# Mutating a helical minibinder against ribosomal protein L9

An arginine projects from a strand of the 50S ribosomal protein L9 of Anaerolineae, amid basic side chains and a small hydrophobic patch. This surface is the target of a 78-residue minibinder. All structures and binding effects here are computed, not measured, and may be mistaken.

Target sequence: MRGIRVTKESRKIDVVLVAARYTSKGDRVRVAKGYVRRGPIWGDLMLLPRKDLVERLKSGERIVVGEHAEVPGSFHTVAKVRLDEGRGGEKLVADGKDGVGDELGLPLY

Starting binder: SRRVRRVIEDAYRTVLDDARERPMSEELMRRDEEMFRILVEDYLEQEGLAGRPPTEEEREYYERLRRELLRRMRRLLQ

The predicted pose of the binder on its target:
């Protein structure tokens, strides 16, 4: 959705994730698909490698799992994404979820 | 090794699948080629296979798939 204006509700969100691929064990995100905000507009749907997501979160970017709403450029926020400490290092976790590995609840693509 | 080749294949399929979902341009081909490299590096790190130089066989396999990716993306150009 290149060039679509960011709605008022979405102005405080930097990245919206809409789908992911996982490792064969299902314990880590390989790559996600999502939209990155560029000022008042959303960039095109793009691949976001796991390492990029981790780096963005560490830099203070606000990442959410989201679903398209009826209005273009608007998303229903399903959950905020954070980094948690796990046994094997950092894990990507959506609000309220807990587990051994990454837990985003994103649909597969 | 077989694990390294599987990582390279996984990254290749990821990028190619994404490329098929949208219009292709020369700029996007360059971006997708770079994404392939990034995903291979990231996937190797996730598998604990980073930190050593790749073998000649591994480099050749990567280059083979890189060329195939470009070939397939070129067929998607308008």
């Amino acid at each position: 959705m290149r060039g679509i204006r960011v709605t008022k509700e979405s102005r405080k969100i930097d990245v919206v994730l809409v789908a992911a691929r996982y490792t064969s064990k299902g314990d880590r995100v390989r790559v996600a698909k999502g939209y990155v905000r560029r000022g008042p507009i959303w960039g095109d749907l793009m691949l976001l490698p796991r390492k990029d997501l981790v780096e963005r979160l560490k830099s203070g970017e606000r990442i959410v799992v989201g679903e398209h709403a009826e209005v273009p450029g608007s998303f229903h926020t399903v959950a905020k994404v954070r980094l948690d400490e796990g046994r094997g290092g950092e894990k990507l976790v959506a609000d309220g979820k807990d587990g051994v590995g990454d837990e985003l609840g994103l649909p597969l693509y | 090794s077989r694990r390294v080749r599987r990582v390279i294949e996984d990254a290749y399929r990821t990028v190619l699948d994404d490329a098929r979902e949208r219009p292709m341009s020369e700029e996007l081909m360059r971006r997708d080629e770079e994404m392939f490299r990034i995903l291979v590096e990231d996937y190797l790190e996730q598998e604990g296979l980073a930190g050593r130089p790749p073998t000649e066989e591994e480099r050749e396999y990567y280059e083979r798939l890189r060329r195939e990716l470009l070939r397939r993306m070129r067929r998607l150009l308008q």

The binder's first helix faces target Arg21, Arg30, Lys33 and Leu47, while its second runs past Leu47 and Pro49 toward Lys51 and Arg30. Each step mutates the best binder so far, the incumbent, and is compared with it.

## Step 1: M35S and Y43F

On the binder's second helix, Met35 rests against target Leu47 and Pro49, and Tyr43 against target Arg30. Given M35S and Y43F, the binder is predicted to bind worse, so the incumbent stays. The variant cannot be placed reliably. Either the lost methionine bulk or the missing tyrosine hydroxyl could be responsible.

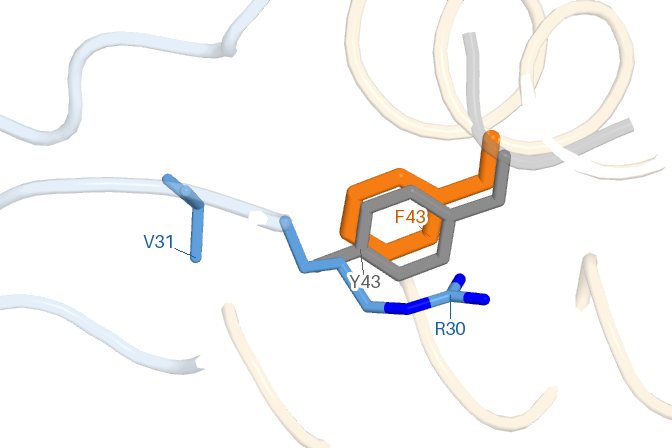
Y43F beside target Arg30 and Val31, with the old side chain gray, the new one orange and target residues blue. Each close-up shows one of several predicted models, with close polar atoms joined by dashes; some don't hold up in repeat predictions, and the text doesn't count them.

## Step 2: D10L and Y43Q

Binder Asp10, on the first helix, forms a salt bridge with target Arg30, which Tyr43 also touches. The D10L/Y43Q variant is predicted to bind far worse and is dropped. Its position on the target is uncertain. Removing both a charge and a ring may leave that arginine poorly held.

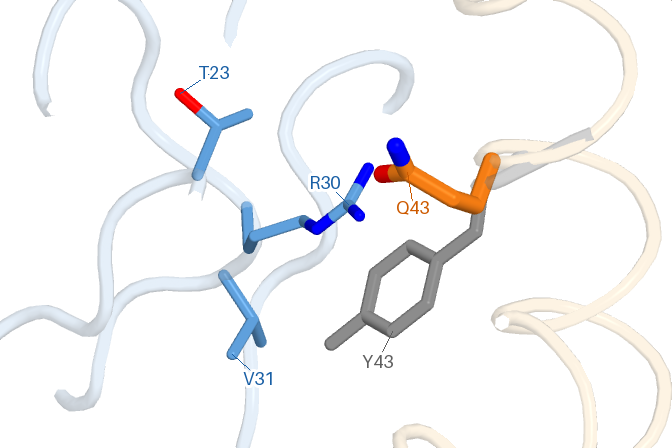
Y43Q, overlaid on the earlier design's pose, near target Thr23, Arg30 and Val31.

## Step 3: Y43Q and Q46E

Near binder Tyr43, Gln46 hydrogen-bonds to target Arg30 and makes a backbone hydrogen bond with target Arg28. Upon Y43Q and Q46E, the complex is predicted to form far less readily, and neither is kept. Again no dependable arrangement emerges. All three variants lacking Tyr43 share this problem, suggesting that the tyrosine matters.

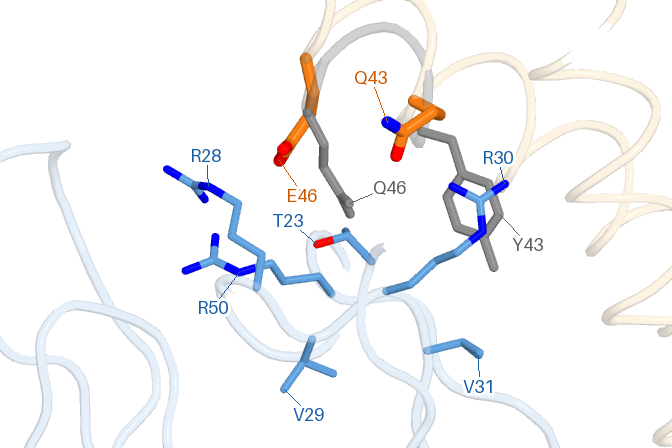
Q46E and Y43Q near target Thr23, Arg28, Arg30 and Arg50.

## Step 4: D18L and Q46E

Binder Asp18, on the first helix, pairs with target Lys33 and touches Leu47, while Gln46 bonds to target Arg28 and Arg30. D18L with Q46E seems to help predicted binding greatly, and this variant becomes the incumbent.

Leu18 nestles among target Lys33, Leu45, Met46 and Leu47. Glu46 touches target Thr23 and forms a salt bridge with Arg30. Binder Arg22 gains a hydrogen bond to the target Leu45 backbone, although binder Asp42 loses its bonds to the backbone of target Arg50 and Lys51. Removing a charge from a greasy patch and adding one beside an arginine could both contribute.

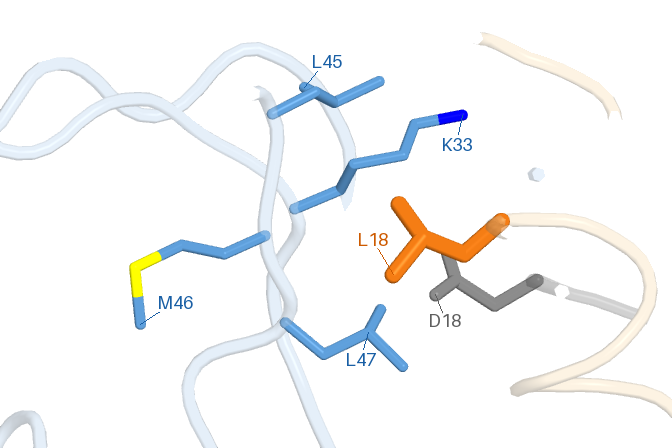
D18L among target Lys33, Leu45, Met46 and Leu47.

## Step 5: D42N and E47W

On the binder's second helix, Asp42 now only grazes target Pro49, and Glu47 pairs with target Arg30. With D42N and E47W, the binder is expected to bind about the same, so the incumbent stays. Asn42 brushes target Pro49 and Lys51, and Trp47 lies against target Ser24. The lost salt bridge may be dispensable because other binder acids surround Arg30.

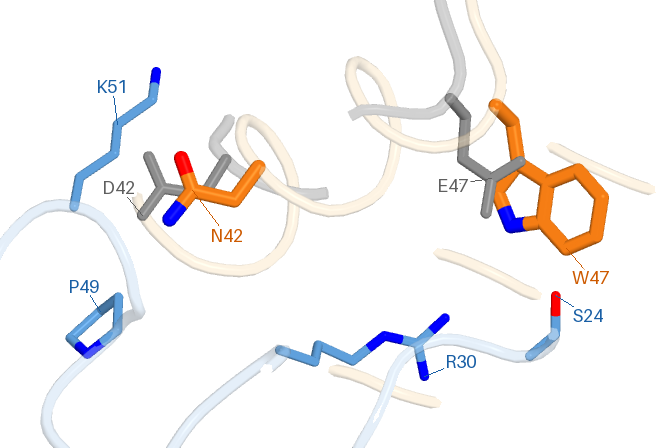
E47W and D42N near target Ser24, Arg30, Pro49 and Lys51.

## Step 6: T14I and L28F

Binder Thr14, on the first helix, hydrogen-bonds to target Arg21 and touches Leu47. Binder Leu28, on the second, meets target Asp44. The T14I/L28F variant is predicted to bind far worse and is discarded. Ile14 contacts target Arg21, Val31 and Leu47, and Phe28 still meets Asp44. Isoleucine cannot hydrogen-bond to the arginine, a plausible cost, though the bulkier Phe28 may also fit poorly.

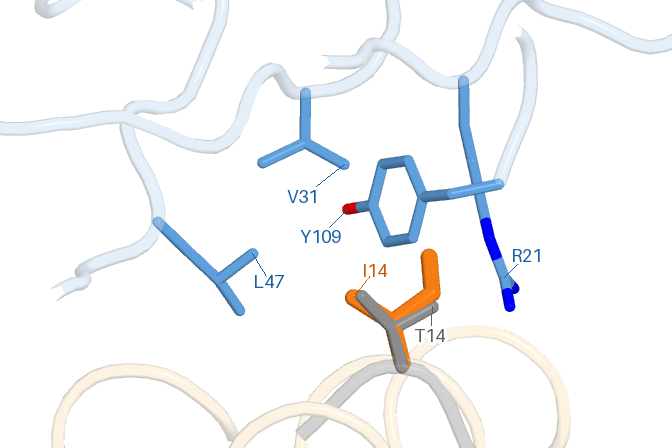
T14I near target Arg21, Val31, Leu47 and Tyr109.

## Step 7: V15Y and D42H

Binder Val15 and Asp42 make only glancing contact with target Leu47 and Pro49, respectively. Upon V15Y and D42H, the modelled complex forms far less readily, and the incumbent stands. Tyr15 reaches target Leu47 and His42 meets target Pro49 and Lys51, but binder Met35 loses both Leu47 and Pro49. The larger rings may crowd out existing packing.

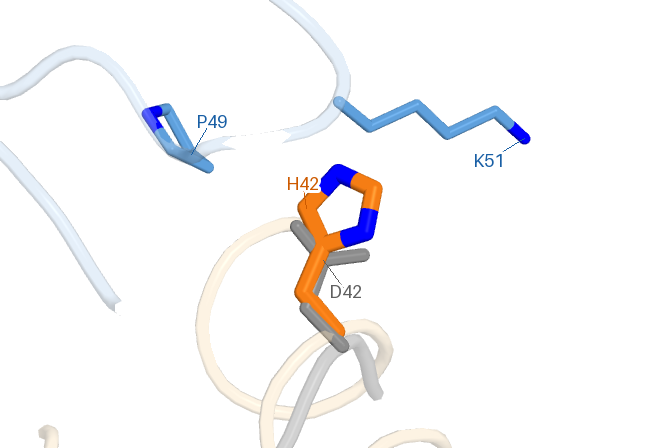
D42H beside target Pro49 and Lys51.

## Step 8: D10L and T14D

Binder Asp10 pairs with target Arg30, and Thr14, a turn further along, bonds to target Arg21 and touches Leu47. D10L with T14D appears to help predicted binding, giving a new incumbent.

Asp14 forms salt bridges with both arginines, and Leu10 lies against Arg30. Binder Glu46 switches its salt bridge from target Arg30 to Arg28. The acid has effectively moved to where it can serve two positive charges, which may explain the gain. D10L also appeared in step 2, so it is tolerable at least alongside Asp14 and Tyr43.

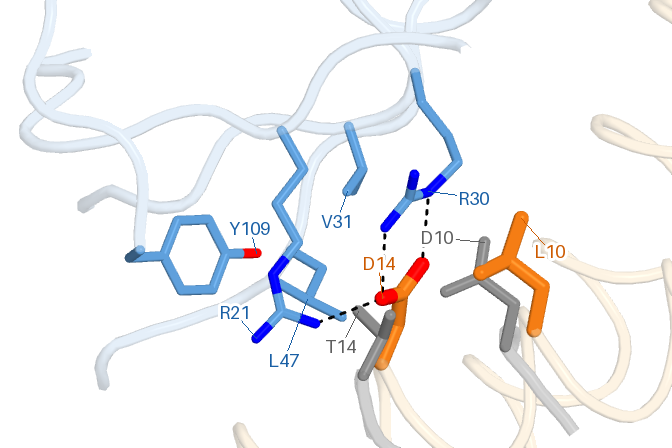
T14D and D10L near target Arg21, Arg30, Val31 and Leu47.

## Step 9: E27I and E45W

On the binder's second helix, Glu27 has no lasting target contact, and Glu45 pairs with target Lys51. Given E27I and E45W, the binder will likely bind no differently, and the incumbent is retained. Ile27 stays clear of the target, and Trp45 merely skims target Arg28. The lysine salt bridge apparently contributes little.

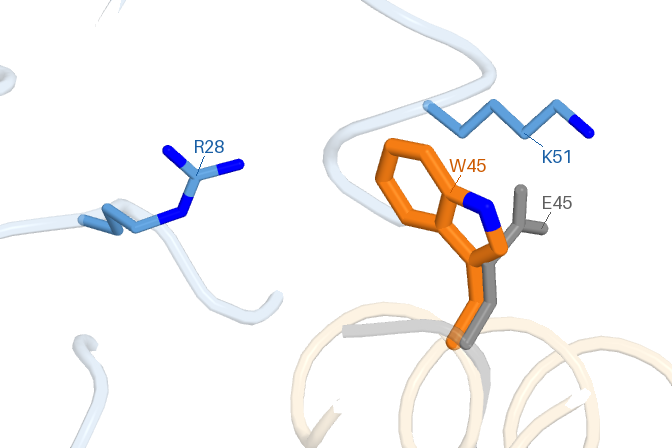
E45W near target Arg28 and Lys51.

## Step 10: D14N and E27A

Binder Asp14 bridges target Arg21 and Arg30, while Glu27 lies off the interface. The D14N/E27A variant is predicted to bind worse and is set aside. Asn14 only brushes target Arg21, Val31 and Leu47, although binder Glu46 and Glu47 now pair with Arg30. Since Ala27 also makes no steady contact, the lost charge at position 14 is the likelier cause.

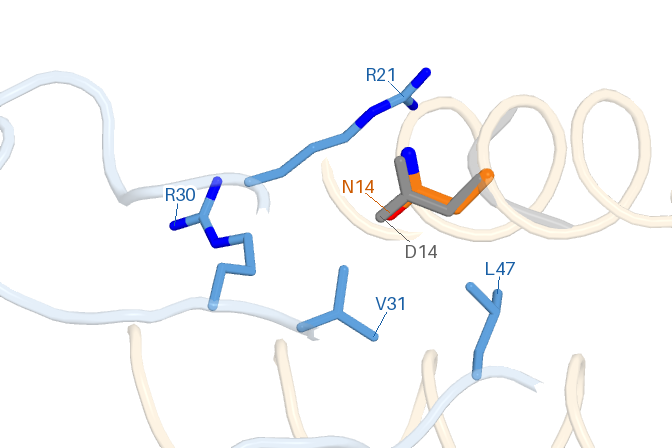
D14N near target Arg21, Arg30, Val31 and Leu47.

## Step 11: D42L and E45L

Binder Asp42 rests against target Pro49, and Glu45 pairs with target Lys51. Upon D42L and E45L, the complex is expected to form far less readily, so both are rejected. The variant has no reliable placement. Each acid was replaced earlier without evident cost, so leucine may be unsuitable here, or losing both charges near Lys51 may be too much.

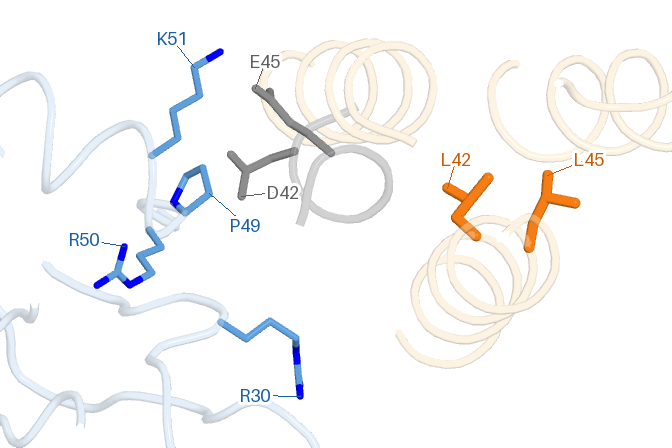
D42L and E45L, overlaid on the earlier design's pose, near target Arg30, Pro49, Arg50 and Lys51.

## Step 12: L28N and M35F

Binder Leu28 touches target Asp44, and Met35 touches target Leu47. L28N with M35F seems to hurt predicted binding severely and is not kept. Asn28 hydrogen-bonds to Asp44, but binder Arg31 loses its salt bridge to that residue. Phe35 meets target Met46 instead of Leu47, perhaps because a rigid ring cannot follow methionine's path.

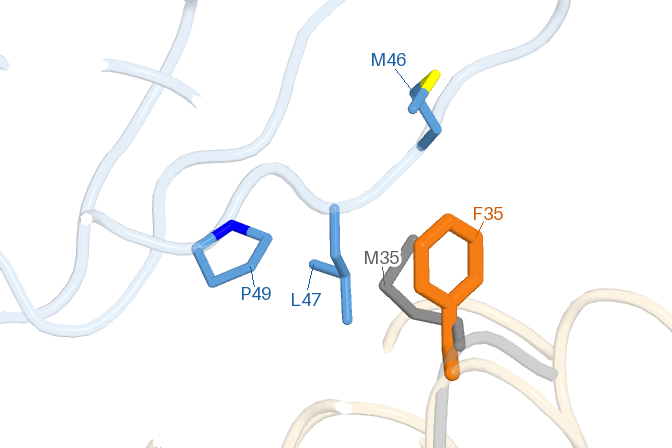
M35F near target Met46, Leu47 and Pro49.

## Step 13: L28I and M35I

The same binder residues, Leu28 against target Asp44 and Met35 against target Leu47, receive milder mutations. With L28I and M35I, the binder is expected to bind far worse, and the incumbent stays. Both isoleucines keep those partners, yet binder Arg31 again loses Asp44, and binder Leu10 leaves target Arg30. The contacts hardly explain so large a drop, though isoleucine's branching near the backbone may disturb the helix.

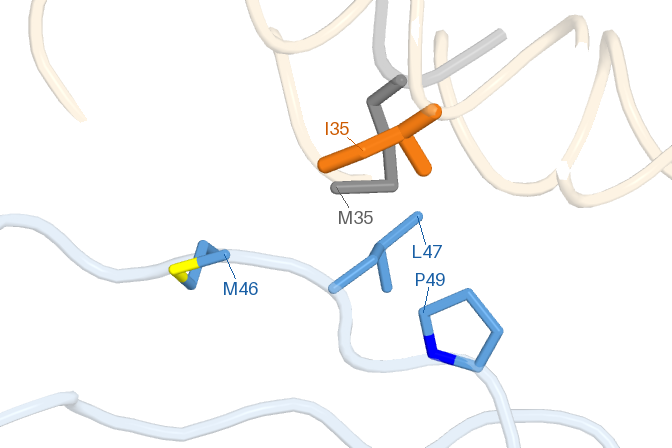
M35I near target Met46, Leu47 and Pro49.

## Step 14: D14G and E46K

Binder Asp14 pairs with target Arg21 and Arg30, and Glu46 with target Arg28. The D14G/E46K variant is predicted to bind far worse and is dropped. Gly14 scarcely reaches target Leu47, Lys46 grazes target Val29 and Arg50, and binder Asp17 loses its salt bridge to Arg21. Removing two acids and adding a base probably clashes with this positive surface.

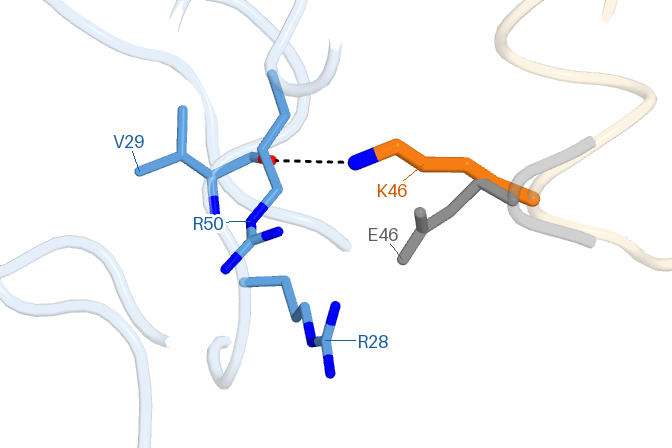
E46K near target Arg28, Val29 and Arg50.

## Step 15: D14E and D42L

Binder Asp14 spans target Arg21 and Arg30, and Asp42 touches target Pro49. Upon D14E and D42L, the modelled complex forms less readily, leaving the incumbent in place. Glu14 pairs only with Arg21, which binder Asp17 releases, and Leu42 leaves Pro49 for slight contact with Arg30. Glutamate may be too long to bridge both arginines, but Leu42 could share the blame.

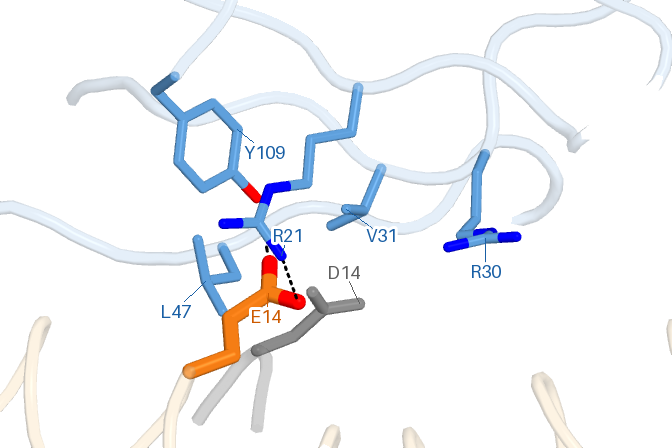
D14E near target Arg21, Arg30, Val31 and Leu47.

## Step 16: L18N and E46L

Binder Leu18 covers target Leu45, Met46 and Leu47, and Glu46 pairs with target Arg28. L18N with E46L appears neutral for predicted binding, so the incumbent remains. Asn18 keeps only Leu47, while Leu46 lies against target Thr23, Arg28 and Arg30 and makes a backbone hydrogen bond with Arg28. New packing may offset the losses, or the gain in step 4 may have come largely from removing Asp18.

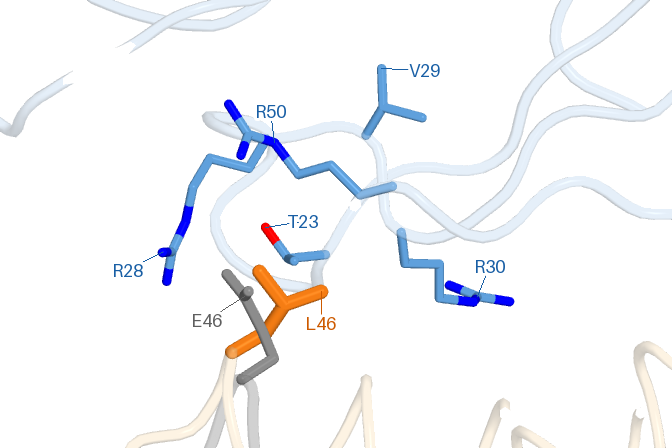
E46L near target Thr23, Arg28, Arg30 and Arg50.

## The resulting binder

The best design comes from step 8 and carries D10L, T14D, D18L and Q46E. It is predicted to bind far better than the start, with a confidently modelled interface.

Final binder: SRRVRRVIELAYRDVLDLARERPMSEELMRRDEEMFRILVEDYLEEEGLAGRPPTEEEREYYERLRRELLRRMRRLLQ

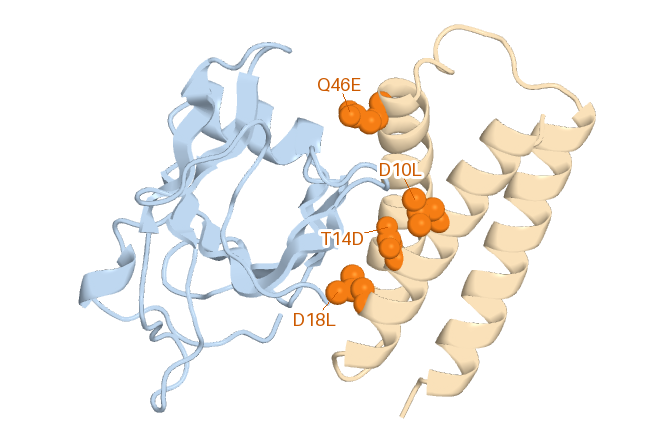
The final complex, with the target pale blue, the binder pale orange and the mutated side chains as orange spheres.

## What the predictions favor

Because mutations came in pairs, these preferences are inferences. The predictions favor a short acid at binder position 14, between target Arg21 and Arg30, supported by Asp17 at Arg21 and by Leu10 and Tyr43 against Arg30. Position 18 appears to want an uncharged side chain over target Leu45 to Leu47, with leucine making the fullest contact.

On the binder's second helix, Leu28 and Met35 are best retained, since every variant replacing either fares worse. Position 42 suits a small polar residue, and position 46 accepts glutamate or, alongside Asn18, leucine. Binder Glu27, Glu45 and Glu47 appear replaceable. The predictions argue against added positive charge near the target's arginines, bulky rings crowding target Leu47 and Pro49, and replacing both acids near target Lys51 with leucine.